# Changing a minibinder for a PilZ domain-containing protein

The target is a PilZ domain-containing protein from Methylobacteriaceae.

Target sequence: MADWREAVSRGDRPARTPSPKRFRVMQQGRIVLGPEHLLPCIVRDLSPRGASLRLPRPTALPERFDLVIAGHELRTVAVQLRWQRADFAGVTFLPRD

Starting minibinder: GYKDDLKELKKELKKAGSIKEIEDVFMDILNVLDEGAVENKSEELPKRFVDVHEIIDGKETLKEFKEAAKEIRKTIDEIVAN

Structure prediction before any mutation:
């Protein structure tokens, strides 16, 4: 039985699997840095996997934080920082467990 | 890898004729830059990710999107050349 695990072991990674669709957005967000420290941001693109955020100014972010996204409803998601450059940050949504 | 993906997206961008088509390709380019940045631990690719956002920011008309597309194809050329 050949399956995807065998293909990955041979170096045939599913690199052809498309990334989840990313959408251009302009949604308000809040980065939770502490109990009384929220940093406003703008969510500039969004996908099921994560988002990119524009900060009011270049600000060092922790490796993990909560992000509040103001869409149709407010939602809070845990995220992991992927990269940060200038006033942008790329994040991945973490699973809830 | 990401350079080959960007070359393909450059071709798609040149063929895109509507605002929606152009914007969809821009988002695919951002995906490639994001994934490439992490996979290669690159500091250059996040810079280019930001450049793409700056180029597309505030564009509203088809003419503006086509001009942005030209700039982004040039950005891809620079990335691929390195």
């Amino acid at each position: 039985m050949a399956d995807w695990r065998e293909a990955v072991s041979r170096g045939d990674r599913p690199a052809r699997t498309p990334s989840p669709k990313r959408f251009r957005v302009m949604q308000q967000g809040r980065i939770v840095l502490g109990p009384e420290h929220l940093l406003p941001c703008i969510v500039r693109d969004l996908s099921p996997r994560g988002a990119s955020l524009r900060l009011p100014r270049p600000t060092a972010l922790p490796e993990r934080f909560d992000l509040v996204i103001a869409g149709h409803e407010l939602r809070t998601v845990a995220v992991q920082l992927r990269w940060q450059r200038a006033d942008f940050a790329g994040v991945t949504f973490l699973p809830r467990d | 890898g990401y350079k080959d993906d960007l070359k393909e997206l450059k071709k798609e961008l040149k063929k895109a004729g509507s605002i929606k088509e152009i914007e969809d390709v821009f988002m695919d380019i951002l995906n490639v830059l994001d994934e490439g940045a992490v996979e290669n631990k690159s500091e250059e690719l996040p810079k280019r990710f930001v450049d793409v956002h700056e180029i597309i920011d505030g564009k509203e008309t088809l003419k503006e999107f086509k001009e942005a597309a030209k700039e982004i194809r040039k950005t891809i050329d620079e990335i691929v050349a390195n």

All structures and outcomes here are computed, with binding effects predicted from modelled interfaces and never measured.

## 1. E35Q and F49Y

With E35Q and F49Y, the modelled interaction gets much weaker. In the starting binder, Glu35 on helix 2 forms a salt bridge with target Arg49 and a hydrogen bond with Ser19. The binder's Phe49, on helix 3, rests against target Arg22, Ser52 and Trp83. Glutamine gives up the charge, while tyrosine adds a hydroxyl that may not fit. The variant has no reliable placement on the target, and either change could be responsible.

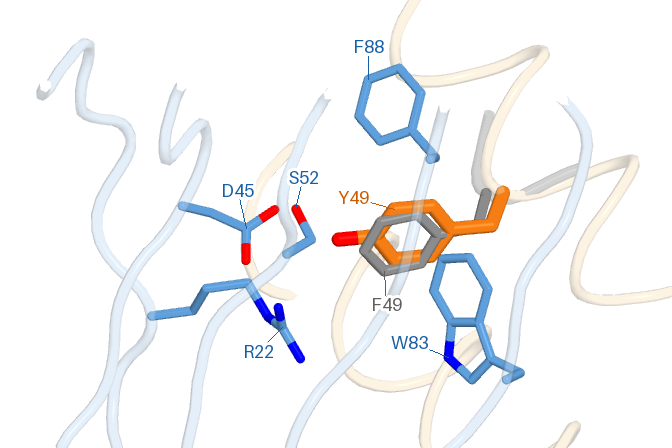
F49Y overlaid on the earlier pose near target Arg22, Ser52 and Trp83, with the old side chain gray, the new one orange and target residues blue. Only one of the repeated predictions is pictured each time, with dashes for its possible hydrogen bonds; only those that persist from model to model count as bonds in the text.

## 2. A37V and D57T

The variant carrying A37V and D57T is predicted to bind far more weakly than the starting design. Binder Ala37, on helix 2, only grazes target Trp83, but Asp57, in the loop after helix 3, pairs with target Arg44 and Arg54. Threonine cannot make those salt bridges, and a branched valine is less comfortable in a helix than alanine. With no dependable model of the complex, both explanations remain inferences.

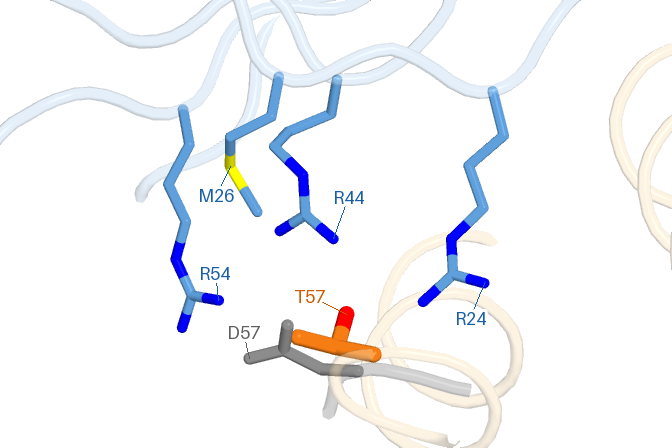
D57T overlaid on the earlier pose, near target Arg44 and Arg54.

## 3. I56K and D57N

Computed binding drops sharply with I56K and D57N. Binder Ile56, at the end of helix 3, hydrogen bonds to target Arg24 through its backbone. Lysine could keep that bond in principle, but it brings positive charge near an arginine. Asparagine preserves the shape of Asp57 without its charge. Both changes plausibly make the binder less attractive to this basic patch, though the new arrangement is uncertain.

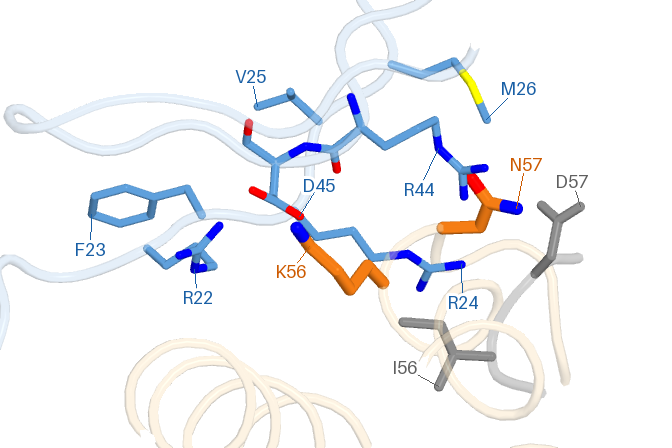
I56K and D57N overlaid on the earlier pose, near target Arg24, Arg44 and Asp45.

## 4. M27T and K59F

M27T together with K59F is expected to hurt a great deal. The binder's Met27 extends from helix 2 to lie along Arg22, Phe23 and Arg24 in a target loop, while its Lys59 hardly reaches Arg24. A long, flexible methionine suits a surface of aromatic ring and arginine stems, which short threonine probably cannot cover. No clear binding mode emerges, and the phenylalanine may share the blame.

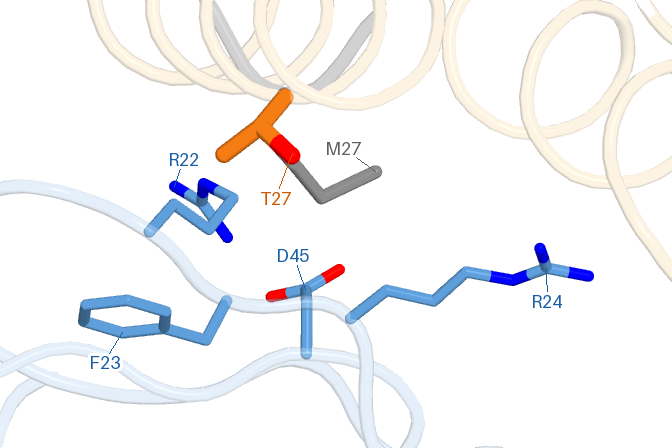
M27T overlaid on the earlier pose, beside target Arg22, Phe23 and Arg24.

## 5. M27E and I56D

Combining M27E and I56D gives a variant inferior by the score, though the drop is less severe than the preceding ones. Both changes put acids on the binder near target Arg24, which looks reasonable on charge alone. Yet they remove hydrophobic side chains, including the methionine that covers target Phe23. The complex is too uncertain to show new salt bridges, and added charge apparently does not make up for what is lost.

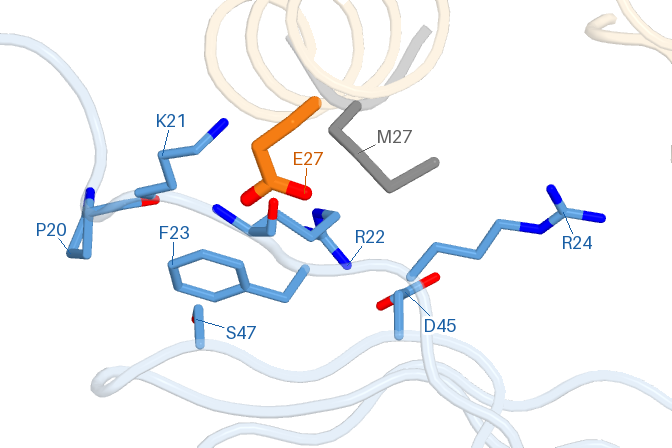
M27E overlaid on the earlier pose, near target Arg22, Phe23 and Arg24.

## 6. E23P and M27A

E23P and M27A leave the modelled interaction far weaker. Binder Glu23, early in helix 2, both leans on target Arg24 and forms a salt bridge with it. Proline removes the charge and may distort the helix, while alanine strips away most of Met27 a turn later. The variant finds no convincing position, perhaps because both changes loosen its hold on the same target loop.

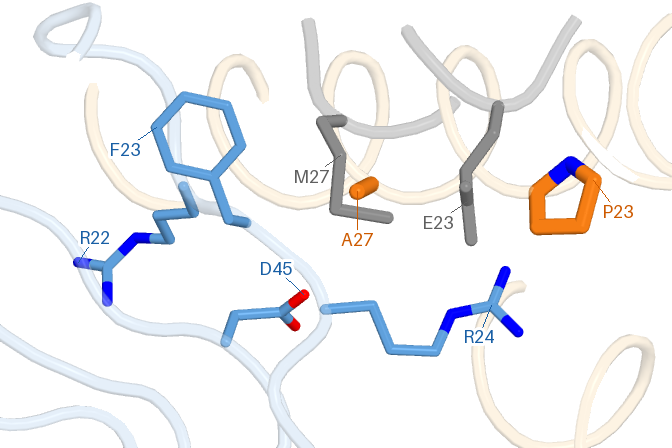
E23P and M27A with target Arg22, Phe23 and Arg24.

## 7. E23D and H53G

With E23D and H53G, computed binding goes down steeply. The binder's His53, on helix 3, sits against Arg44, Asp45 and Phe88 on the target's strands and hydrogen bonds to Asp45. Glycine offers neither the ring nor its polar nitrogens. Aspartate keeps the charge of Glu23 but may fall short of target Arg24. Neither idea can be confirmed, since the variant's placement is unreliable.

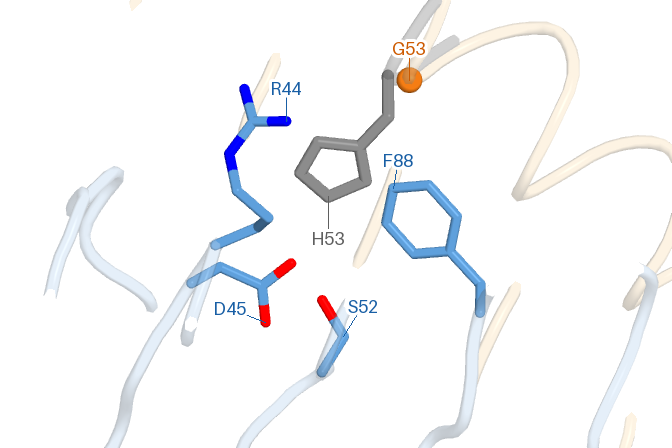
H53G overlaid on the earlier pose, near target Arg44, Asp45 and Phe88.

## 8. P46V and K47G

The variant with P46V and K47G is predicted to bind more tightly, and it becomes the best design so far. On helix 3, binder Val46 lies against target Trp83 and Arg85 just as proline did, while Gly47 gives up most of the lysine's contact with Arg85. Elsewhere, binder Asp5 gains a salt bridge with target Arg16, and the backbone of Lys59 gains a hydrogen bond with target Arg24.

The local contacts do not explain the gain. Valine may let the helix settle differently while keeping a nonpolar surface, but the changes are not tested apart.

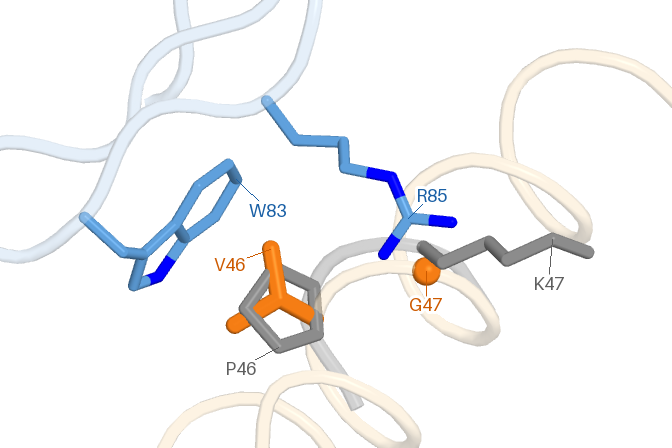
P46V and K47G with target Trp83 and Arg85.

## 9. D5Q and N31K

Adding D5Q and N31K to that design is expected to hurt badly. Glutamine cannot keep the new salt bridge from Asp5, on binder helix 1, to target Arg16. Binder Asn31, on helix 2, nestles against target Ser19 and Arg22 and hydrogen bonds to Arg22 and the Pro20 backbone. A long, positive lysine seems ill suited to that close polar fit, although no trustworthy complex is available to check.

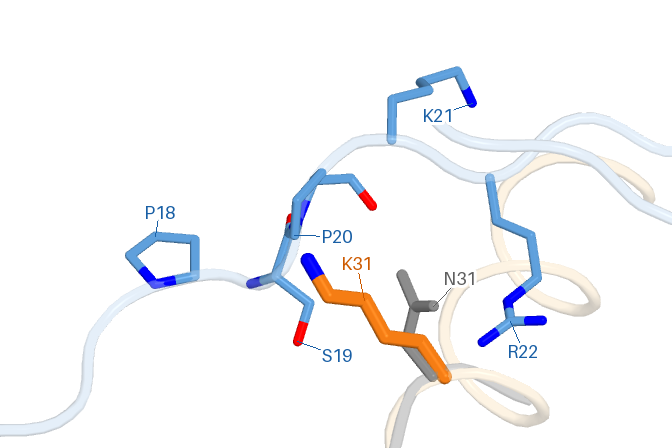
N31K overlaid on the earlier pose, near target Ser19, Pro20 and Arg22.

## 10. D34L and H53W

The modelled interaction weakens greatly with D34L and H53W. Binder Asp34, on helix 2, forms salt bridges with target Arg22 and Arg82 and a hydrogen bond with Trp83, none of which a leucine side chain can supply. Tryptophan may be too bulky to replace His53, which in the best design so far hydrogen bonds to target Asp45 and Ser52. How this variant would sit is unresolved.

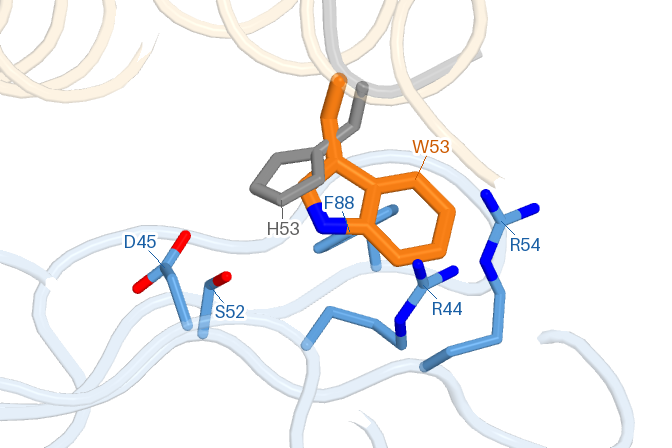
H53W overlaid on the earlier pose, near target Asp45, Ser52 and Phe88.

## 11. E35R and E54M

E35R paired with E54M is far inferior by the score. Arginine reverses the charge of binder Glu35, which faces target Arg49. On helix 3, methionine removes the salt bridge from binder Glu54 to target Arg54, though it also removes an acid close to target Asp87. Any relief from that repulsion seems to be outweighed, and the variant has no well-defined position.

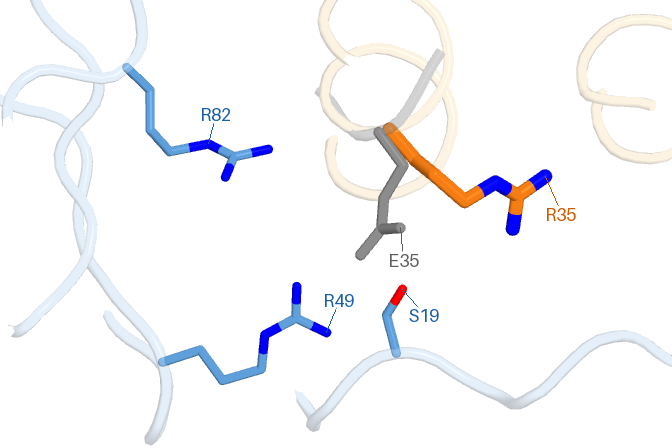
E35R overlaid on the earlier pose, near target Ser19, Arg49 and Arg82.

## 12. G1S and D34E

Computed binding goes up with G1S and D34E, and both are carried forward. The binder's first residue makes no lasting target contact as either glycine or serine. Glu34 keeps the aspartate's salt bridges with target Arg22 and Arg82 and its hydrogen bond with Trp83, and now also presses against that tryptophan. The extra methylene plausibly adds packing without sacrificing charge, though a contribution from Ser1 cannot be excluded.

Nearby, binder Phe49 picks up contact with target Phe88, and Val50 with Trp83. The binder loses the salt bridge from Asp5 to target Arg16 and the hydrogen bond from His53 to target Ser52, so neither appears essential.

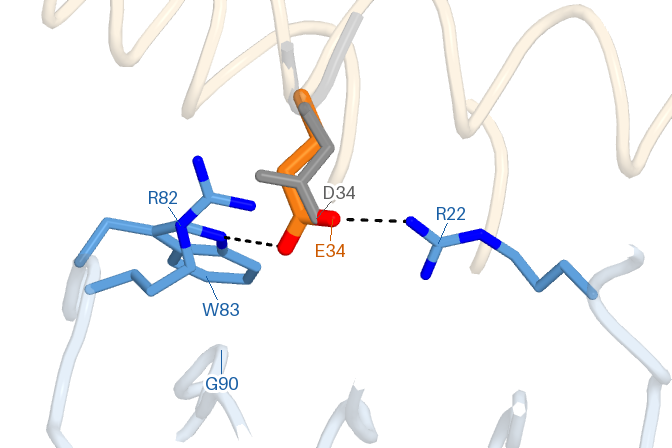
D34E with target Arg22, Arg82 and Trp83.

## 13. N31Q and H53I

With N31Q and H53I, the binder is predicted to bind much more weakly than the best design so far. Glutamine keeps the amide of Asn31 but holds it farther out, possibly out of register with target Pro20 and Arg22. Isoleucine could still touch target Phe88, but cannot reproduce the histidine's hydrogen bond to Asp45. The model settles on no firm arrangement, leaving the cause open.

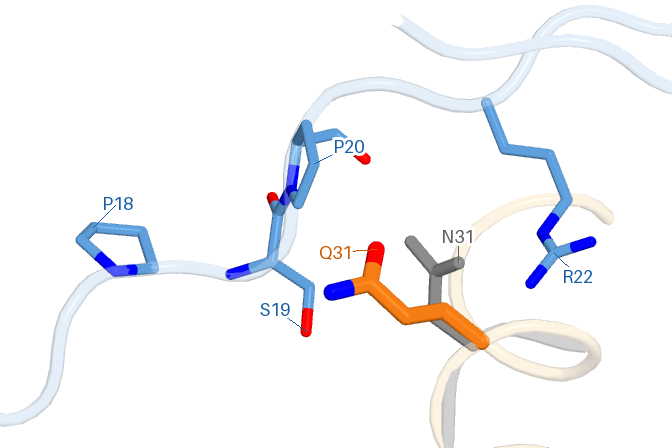
N31Q overlaid on the earlier pose, near target Ser19, Pro20 and Arg22.

## 14. M27F and H53Q

M27F and H53Q bring a large fall in computed binding. Phenylalanine keeps binder position 27 hydrophobic, but its rigid ring may not follow target Arg22, Phe23 and Arg24 as methionine does. Glutamine can hydrogen bond, yet lacks the flat ring that His53 sets against target Arg44 and Phe88. The complex is poorly defined, but the result suggests that shape matters at one or both sites.

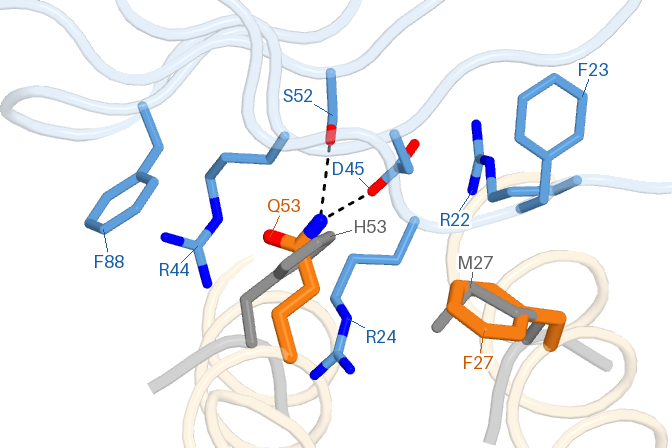
M27F and H53Q with target Arg22, Phe23, Arg24, Arg44, Asp45 and Phe88.

## 15. E23Y and F49W

The modelled interaction gets much weaker with E23Y and F49W. Tyrosine might stack on target Arg24, but it forfeits the salt bridge made by binder Glu23. Binder Phe49 is by now surrounded by target Arg22, Ser52, Trp83 and Phe88, and tryptophan, like tyrosine earlier, may overfill that space. Without a credible placement, the effects cannot be separated.

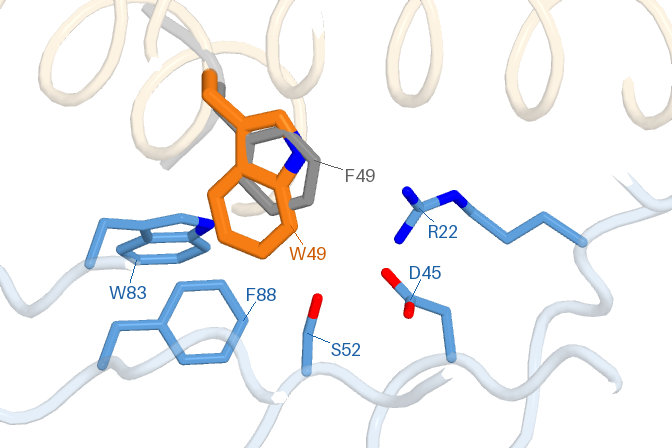
F49W overlaid on the earlier pose, among target Arg22, Ser52, Trp83 and Phe88.

## 16. G47K and F65L

With G47K and F65L, the binder is predicted to bind far more tightly, and both changes are kept. The restored Lys47 again lies against target Arg85, probably through its hydrocarbon stem, and lysine also favors a helix more than glycine does. Position 65, on binder helix 4, only brushes target Arg24 as either phenylalanine or leucine, so any effect there may come through the binder's own packing.

Binder Ile56 now packs against target Arg24. On the other hand, binder Glu43 loses a backbone hydrogen bond to target Arg85, Phe49 loses touch with target Phe88, and Glu54 again sits near the like-charged target Asp87. These mixed shifts do not fully explain so large a gain.

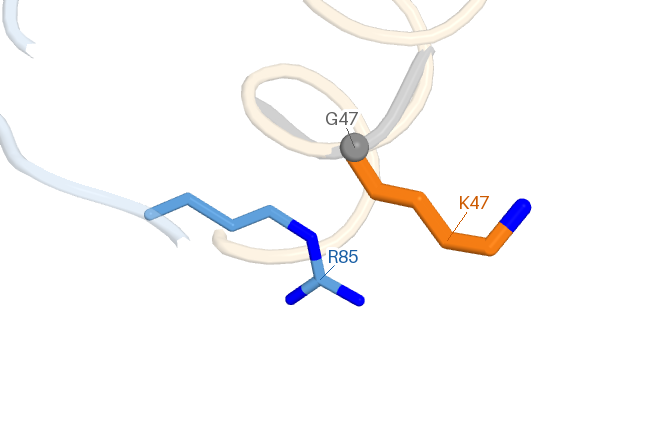
G47K with target Arg85.

## What this target wants from a binder

The best design overall comes from variant 16: SYKDDLKELKKELKKAGSIKEIEDVFMDILNVLEEGAVENKSEELVKRFVDVHEIIDGKETLKELKEAAKEIRKTIDEIVAN

It differs from the start by G1S, D34E, P46V and F65L. It is far superior to the start by the score, and its interface is modelled with confidence.

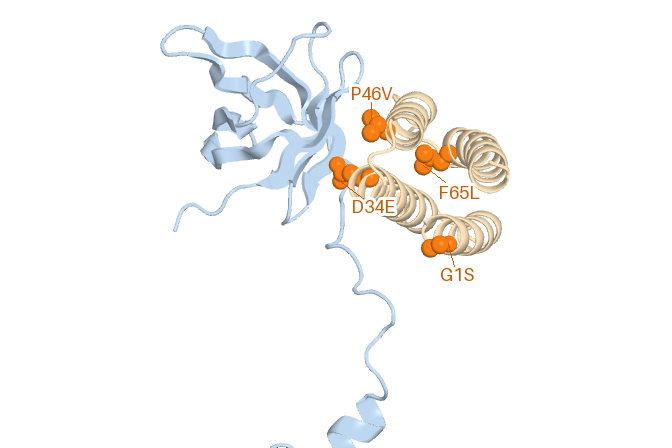
The whole final complex, with the target pale blue, the binder pale orange and side chains that differ from the start as orange spheres.

The predictions favor a binder that meets this arginine-rich surface with well-placed acids. On helix 2, Glu23 pairs with target Arg24, Asp24 with Lys21, Glu34 with Arg22, Arg49 and Arg82, and Glu35 with Arg16 and Arg49. Farther along the binder, Glu54 pairs with target Arg54 and Asp57 with Arg44.

Between those charges, they favor closely fitted side chains. The binder's flexible Met27 and small, polar Asn31 hold the target loop from Ser19 to Arg24. On helix 3, nonpolar Val46, Phe49 and Val50 cover target Trp83, Lys47 lies along Arg85, and His53 offers both a ring for Phe88 and a hydrogen bond for Asp45.

The predictions argue against neutralizing or reversing the acids at binder positions 23, 34, 35, 54 and 57, enlarging Asn31 or Phe49, and replacing Met27 or His53. Because every change came with a partner, these are patterns across variants, with no single residue's effect isolated.